Biochemist: The surface in question is a stretch of strands and loops, including the C-terminal tail, on the bacterial molybdopterin synthase sulfur carrier subunit. A nanobody covers it, and both chains are numbered sequentially.

The target: MQIEIEYFALLREEAGCASETIELQQPTPAAVYACLNERHAFSLPAARLRVAVNDRFTEWNTQLDDGDRVVFIPPVAGG

The starting nanobody: EVQLVESGGGLVQPGGSLRLSCAASGRTFSIRYMGWFRQAPGQEREFVALISWRTGDTDYSDSAKGRFTISRDNAKNTVYLQMNSLKPEDTGVYFCAAFVGGDDGKEYWGQGTQVTVSS

A model of the two together, with the target as the first chain:
Amino acid sequence: MQIEIEYFALLREEAGCASETIELQQPTPAAVYACLNERHAFSLPAARLRVAVNDRFTEWNTQLDDGDRVVFIPPVAGG
Amino acid sequence: EVQLVESGGGLVQPGGSLRLSCAASGRTFSIRYMGWFRQAPGQEREFVALISWRTGDTDYSDSAKGRFTISRDNAKNTVYLQMNSLKPEDTGVYFCAAFVGGDDGKEYWGQGTQVTVSS
């Protein structure tokens, strides 16, 4: 299952890219963020973020489908 | 580049209401999300409300839900926060934010507007 990620603000800076695609089995937004955090060592915990899937705000434990676009919105500016 | 100008803050008694406005100007066509965050002295900036520009979907913090309403005027590139039943805990500087997508994607923040809820 492929998940598309779009980054804003501090997360974009820490990831070093505006977007990326990852592959996970039956993920939730929480599982996606945990995986990305292992790769990028983000400075913000999930509790500080808001999450949207396909431009609609969701819970962190919702089931994602193949090709979903996930956005994490942090409360702070980059840099 | 996007510029954000907040207005509508002030001093209000508990139980009162305020309406915040945030006007966006500049290269606004790439805005994906807009919203409000707040910061009390000695605390980290915290989420209040967000609106998805494309879908109109909204999101609220637990403390805002049921009391605050975010809305938008697409023609004016303006977002509003209607705050009802205000409490002293709502005191802080309220910042408007815009999250821009695409290769040049970036976030923009306004200067902040002070909201003080005190008897």

Structural biologist: That surface has hydrophobic residues, including Phe8, Phe57 and Ile73, alongside charged ones such as Glu6, Arg50 and Asp55. Every structure and change in binding here is predicted, not measured.

Biochemist: The first replacement is p.Ser52Arg in CDR2, where serine hydrogen-bonds to the backbone of target Asp55. Does it raise, lower or preserve binding?

Structural biologist: It lowers predicted binding. Arginine forms a salt bridge with Asp55, but binder Tyr33 and Thr55 lose their hydrogen bonds to that residue, suggesting crowding. The starting nanobody remains our working design.

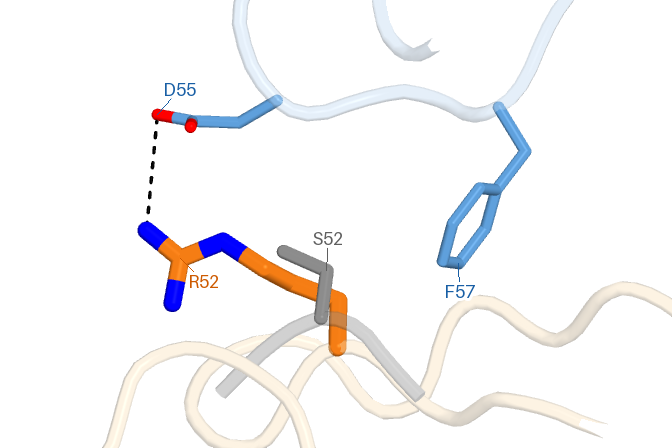
The p.Ser52Arg site with target Asp55 and Phe57; close-ups show the old side chain gray, the new orange and target residues blue. In every panel, a dashed line is a polar contact in that particular model; the text counts only contacts that most of the models share.

Biochemist: In CDR3, the Gly105 backbone hydrogen-bonds to target Arg12. Does the p.Gly105Arg variant bind more tightly?

Structural biologist: No, predicted binding is essentially unchanged. Arginine lies against target Glu6, Tyr7 and Phe8 but loses the hydrogen bond, perhaps an even trade. Glycine stays.

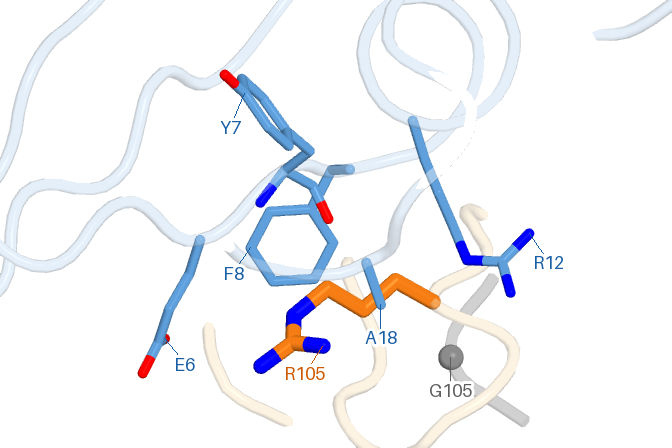
p.Gly105Arg with target Glu6, Tyr7, Phe8 and Arg12.

Biochemist: Phe99 in CDR3 rests on target Phe8 and Ile73. Does p.Phe99Tyr help or hurt?

Structural biologist: Neither, by prediction, so it is set aside. The ring keeps its partners and the hydroxyl hydrogen-bonds to the backbone of target Pro74, possibly just repaying the cost of shedding water.

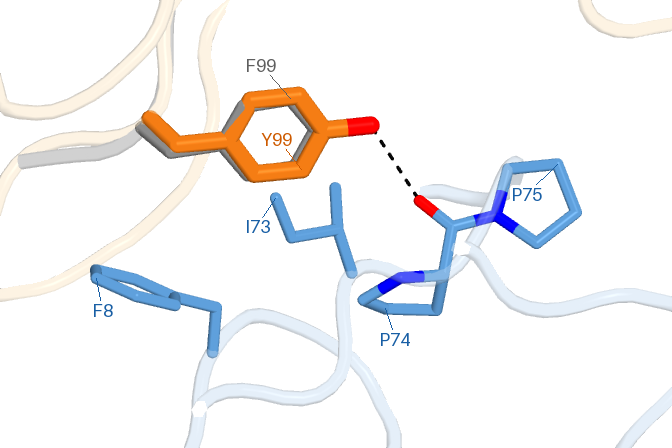
p.Phe99Tyr with target Phe8, Ile73 and Pro74.

Biochemist: Suppose the working design acquires p.Asp103Thr, where the CDR3 backbone hydrogen-bonds to target Arg12. Which way would binding move?

Structural biologist: Probably nowhere; the prediction stays flat. Threonine loses that bond and only grazes target Ala18, so the bond seems dispensable. Aspartate remains.

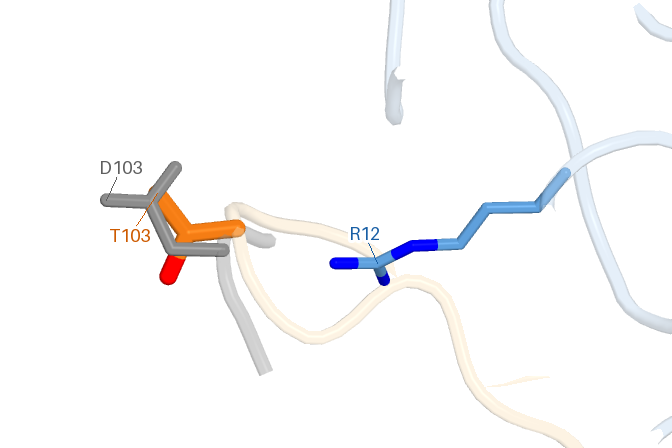
p.Asp103Thr with target Arg12.

Biochemist: Back to Gly105 and its bond to target Arg12. Does p.Gly105Leu raise, lower or preserve binding?

Structural biologist: It preserves predicted binding and is not kept. Leucine retains the bond and meets target Glu6 and Phe8, while binder Arg32 and Tyr33 lose touch with Phe8, which may cancel the benefit.

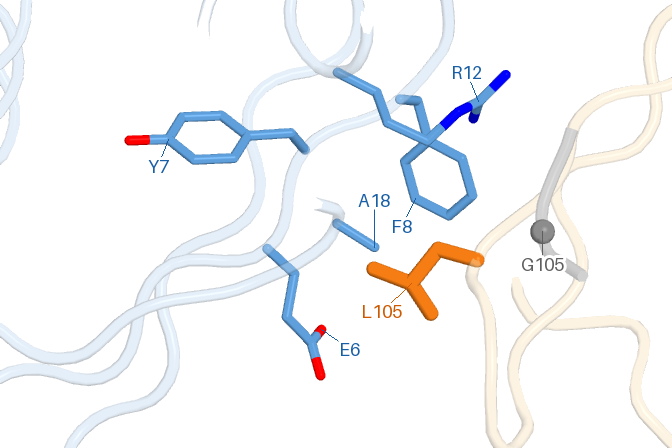
p.Gly105Leu with target Glu6, Phe8 and Arg12.

Biochemist: Leu50 in CDR2 sits against target Arg50, Phe57 and Ile73. Does p.Leu50Tyr give a tighter binder?

Structural biologist: No; modelled binding is weaker, so leucine stays. Tyrosine touches the same residues, but binder Glu44 loses its salt bridge to target Arg48, and binder Phe37 shifts from target Pro75 to Val76. The larger ring may disturb how the framework sits.

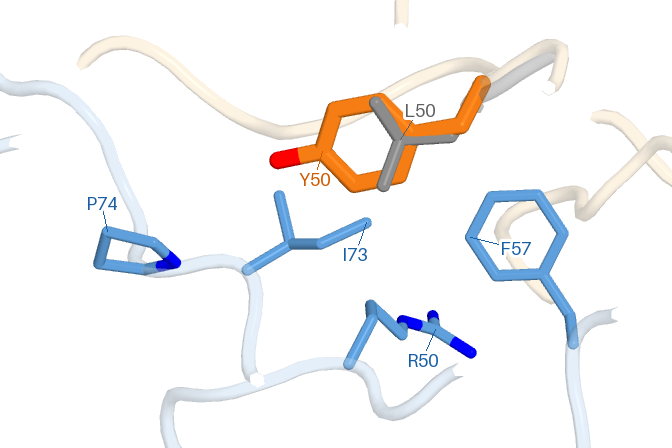
p.Leu50Tyr with target Arg50, Phe57 and Ile73.

Biochemist: Asp57 in CDR2 contacts target Arg56 and Phe57, hydrogen-bonding to the latter's backbone. Does p.Asp57Phe help or hurt?

Structural biologist: It hurts in the prediction and is dropped. The ring touches only Arg56, and binder Thr55 lets go of target Asp55. A small polar group seems better at holding this loop in place.

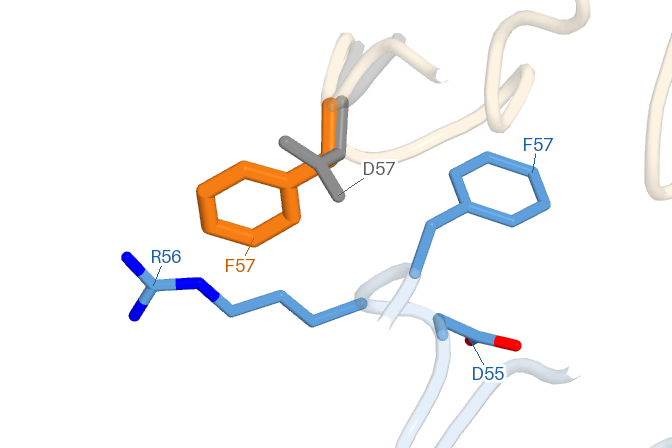
p.Asp57Phe with target Asp55, Arg56 and Phe57.

Biochemist: Glu107 in CDR3 touches target Ala9 and Ala77 and hydrogen-bonds to the backbones of Ala9 and Gly78. Where would p.Glu107Met move binding?

Structural biologist: Upward, the prediction says, and it joins the working design. Methionine gives up those bonds and lies along target Pro75, Val76 and Ala77, taking over the first two from binder Trp109. This nonpolar tail probably prefers a flexible hydrophobic partner to a charge.

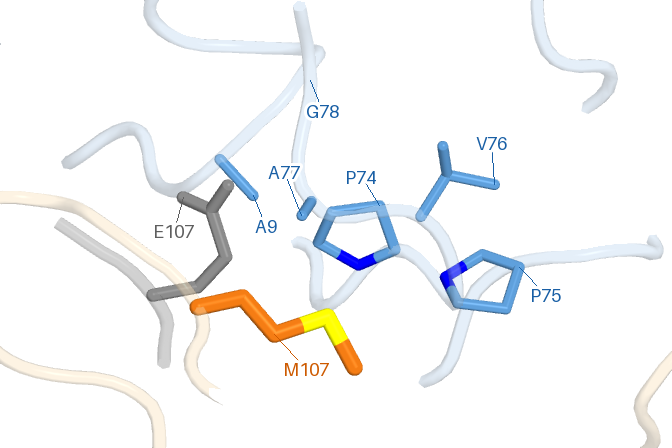
p.Glu107Met with target Ala9, Pro75, Val76 and Ala77.

Biochemist: Arg32 in CDR1 forms salt bridges with target Glu6 and Asp55 and touches Phe8, though it is near Arg69. Does p.Arg32Pro raise, lower or preserve binding?

Structural biologist: It lowers computed binding. Proline keeps only the Phe8 contact. The salt bridges apparently outweigh any repulsion from Arg69, although proline could also strain the loop. Arginine stays.

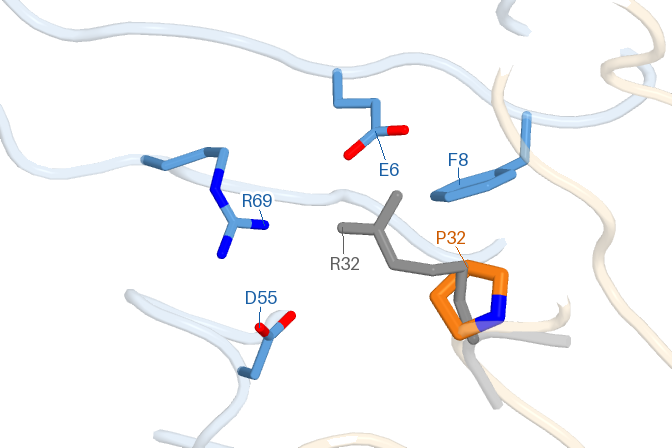
p.Arg32Pro with target Glu6, Phe8, Asp55 and Arg69.

Biochemist: Asp103 now only brushes target Arg12. Does the p.Asp103Glu variant bind more tightly?

Structural biologist: No, it is predicted to bind much the same and is left out. Glutamate is just as loosely engaged, so this side chain probably contributes little.

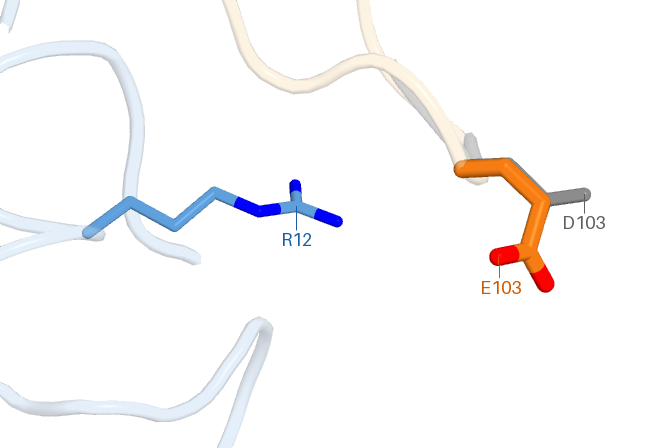
p.Asp103Glu with target Arg12.

Biochemist: Gly105 now makes a backbone-to-backbone hydrogen bond with target Ala9. Does p.Gly105Glu help or hurt?

Structural biologist: It is predicted to hurt, and we discard it. Glutamate keeps that bond and reaches target Arg12 and Ala18, but brings negative charge close to target Glu6. Repulsion is the likely cost.

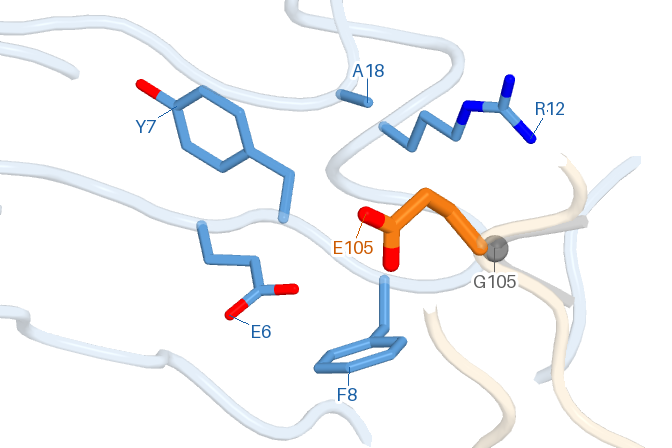
p.Gly105Glu with target Glu6, Arg12 and Ala18.

Biochemist: Gly101 in CDR3 scarcely reaches target Glu6 and Phe8. If it undergoes p.Gly101Tyr, which way does binding go?

Structural biologist: Downward, most likely, by the prediction. Tyrosine leans on Glu6, but binder Tyr33 loses target Val71, and binder Arg54 loses contacts at target Asn54 and Asp55. The bulk may displace neighbouring loops, so glycine remains.

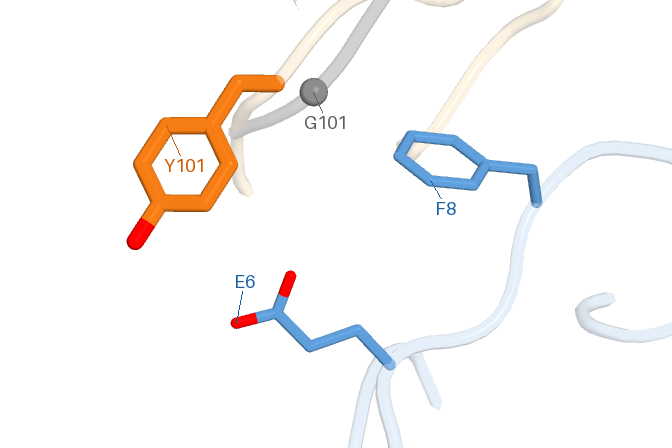
p.Gly101Tyr with target Glu6 and Phe8.

Biochemist: Tyr33 in CDR1 nestles among target Ala52, Phe57, Val71 and Ile73 and hydrogen-bonds to Asp55. Does p.Tyr33Asp raise, lower or preserve binding?

Structural biologist: It lowers predicted binding sharply and is rejected. Aspartate hardly reaches Phe57 and Ile73. It probably leaves the hydrophobic patch unfilled while placing a charge there.

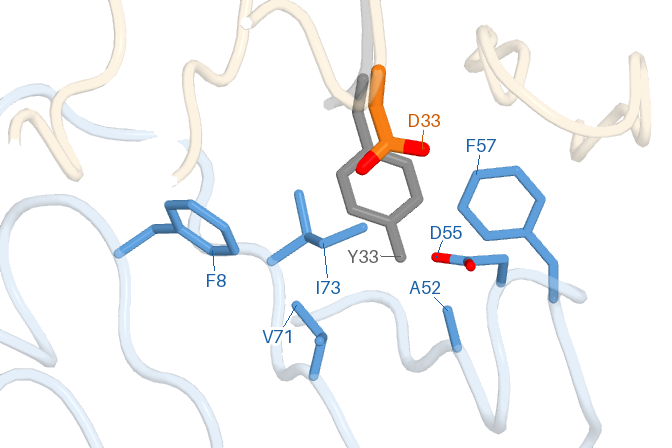
p.Tyr33Asp with target Ala52, Asp55, Phe57, Val71 and Ile73.

Biochemist: This round repeats p.Gly105Arg, with binder Met107 present and glycine bonded to the backbone of target Ala9. Is binding tighter?

Structural biologist: Yes, it is predicted to be tighter, and we carry the replacement forward. Arginine keeps the Ala9 bond, forms a salt bridge with target Glu6, and touches Tyr7, Phe8, Arg12 and Ala18. That bridge was absent earlier; Met107 may let the loop settle where the charges can pair.

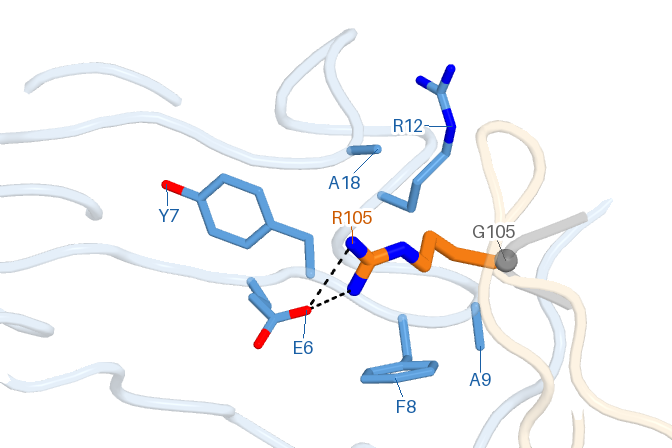
p.Gly105Arg with target Glu6, Tyr7, Phe8, Ala9, Arg12 and Ala18.

Biochemist: Phe99 still rests on target Phe8 and Ile73. In this setting, does p.Phe99Tyr help or hurt?

Structural biologist: It helps predicted binding and enters the working design. The hydroxyl again bonds to the backbone of target Pro74, so that alone cannot explain the different outcome. Binder Arg105 also gains hydrogen bonds to the backbones of target Tyr7 and Ala18, suggesting a better-seated loop.

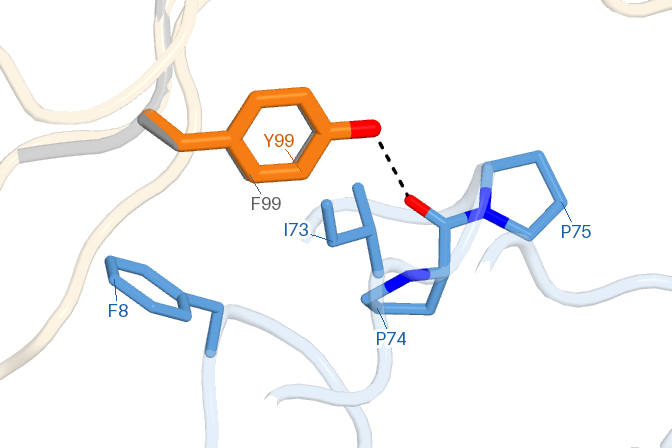
p.Phe99Tyr with target Phe8, Ile73 and Pro74.

Biochemist: Arg105 thus pairs with target Glu6, bonds to the Tyr7, Ala9 and Ala18 backbones, and touches Phe8 and Arg12. Where would p.Arg105Val send binding?

Structural biologist: Steeply downward in the prediction, so arginine stays. Valine retains only the Phe8 and Arg12 contacts, presumably lacking the reach and charge to sustain the polar network.

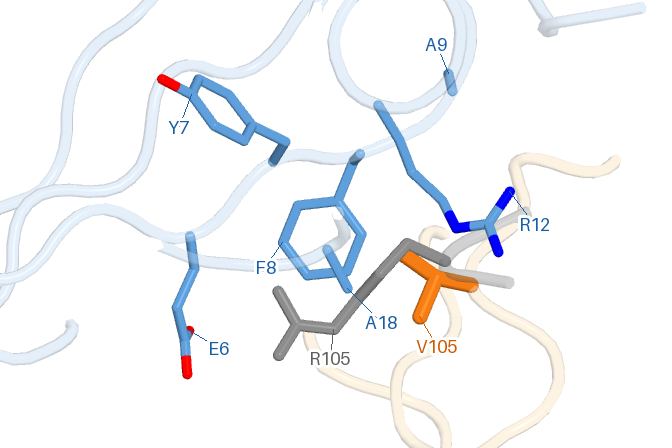
p.Arg105Val with target Glu6, Tyr7, Phe8, Ala9, Arg12 and Ala18.

Biochemist: Tyr33 covers its hydrophobic patch, now including target Phe8, and bonds to Asp55. Does p.Tyr33Val raise, lower or preserve binding?

Structural biologist: It lowers modelled binding, and tyrosine is retained. Valine only skims target Phe57 and Ile73 and cannot bond to Asp55. Being hydrophobic seems insufficient without the ring's size and hydroxyl.

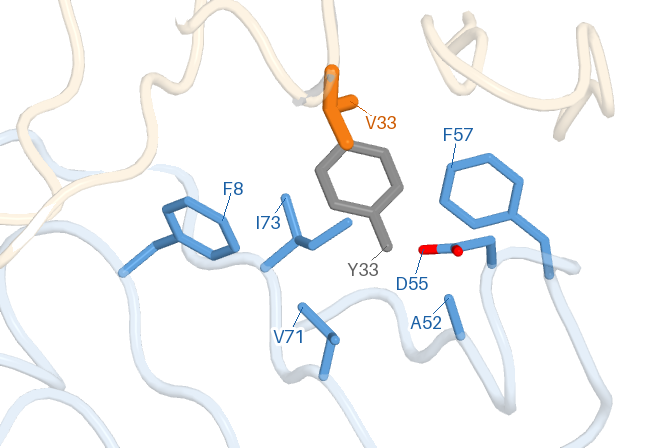
p.Tyr33Val with target Phe8, Asp55, Phe57 and Ile73.

Biochemist: Val100 in CDR3 makes only glancing contact with target Phe8. Does the p.Val100Arg variant bind more tightly?

Structural biologist: No, computed binding is about level, so valine stays. Arginine also just grazes Phe8; the position probably lies outside the main interface.

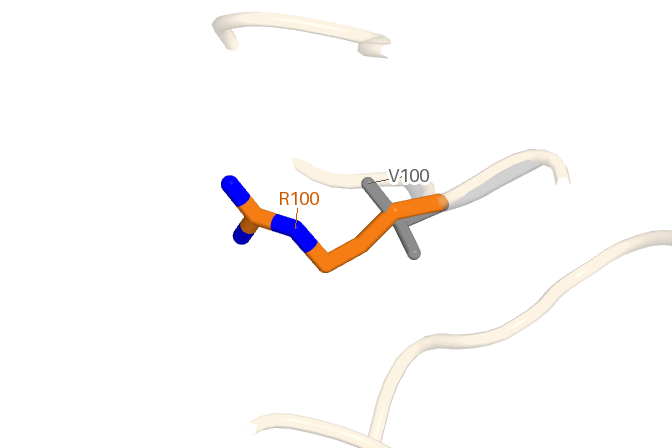
p.Val100Arg, with no target residue close enough to be drawn.

Biochemist: Which design comes out best overall?

Structural biologist: The one combining p.Glu107Met, p.Gly105Arg and p.Phe99Tyr. It is predicted to bind far better than the start, with a confidently modelled interface.

Its sequence: EVQLVESGGGLVQPGGSLRLSCAASGRTFSIRYMGWFRQAPGQEREFVALISWRTGDTDYSDSAKGRFTISRDNAKNTVYLQMNSLKPEDTGVYFCAAYVGGDDRKMYWGQGTQVTVSS

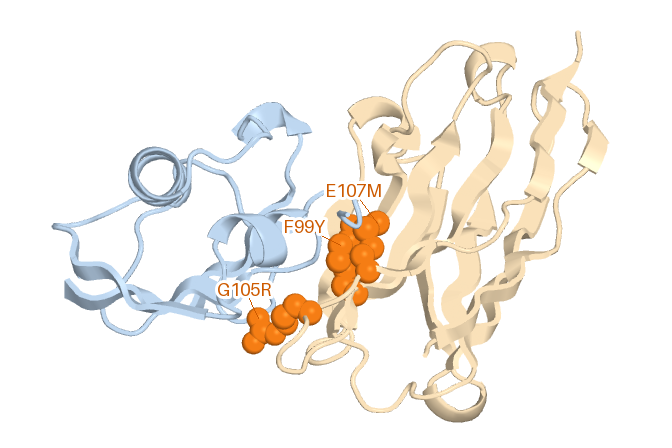
The final complex, with the target pale blue, the binder pale orange and side chains differing from the start as orange spheres.

Biochemist: So what does this target want from a binder?

Structural biologist: The predictions favor aromatic cover for the hydrophobic patch around target Phe8 and Ile73, with hydroxyls reaching its polar edges: binder Tyr33 to target Asp55, and binder Tyr99 to the target's Pro74 backbone. They favor long positive side chains at binder positions 32 and 105, paired with target Glu6, and methionine at 107 against the nonpolar tail. The gains at 105 and 99 appear only once the earlier replacements are in place, so context matters.

In CDR2, they favor keeping Leu50 and the small polar Ser52 and Asp57, while binder positions 100 and 103 tolerate the replacements tried. They argue against extra bulk at binder positions 50, 52, 57 and 101, negative charge at 105, and shortening Arg32, Tyr33 or Arg105.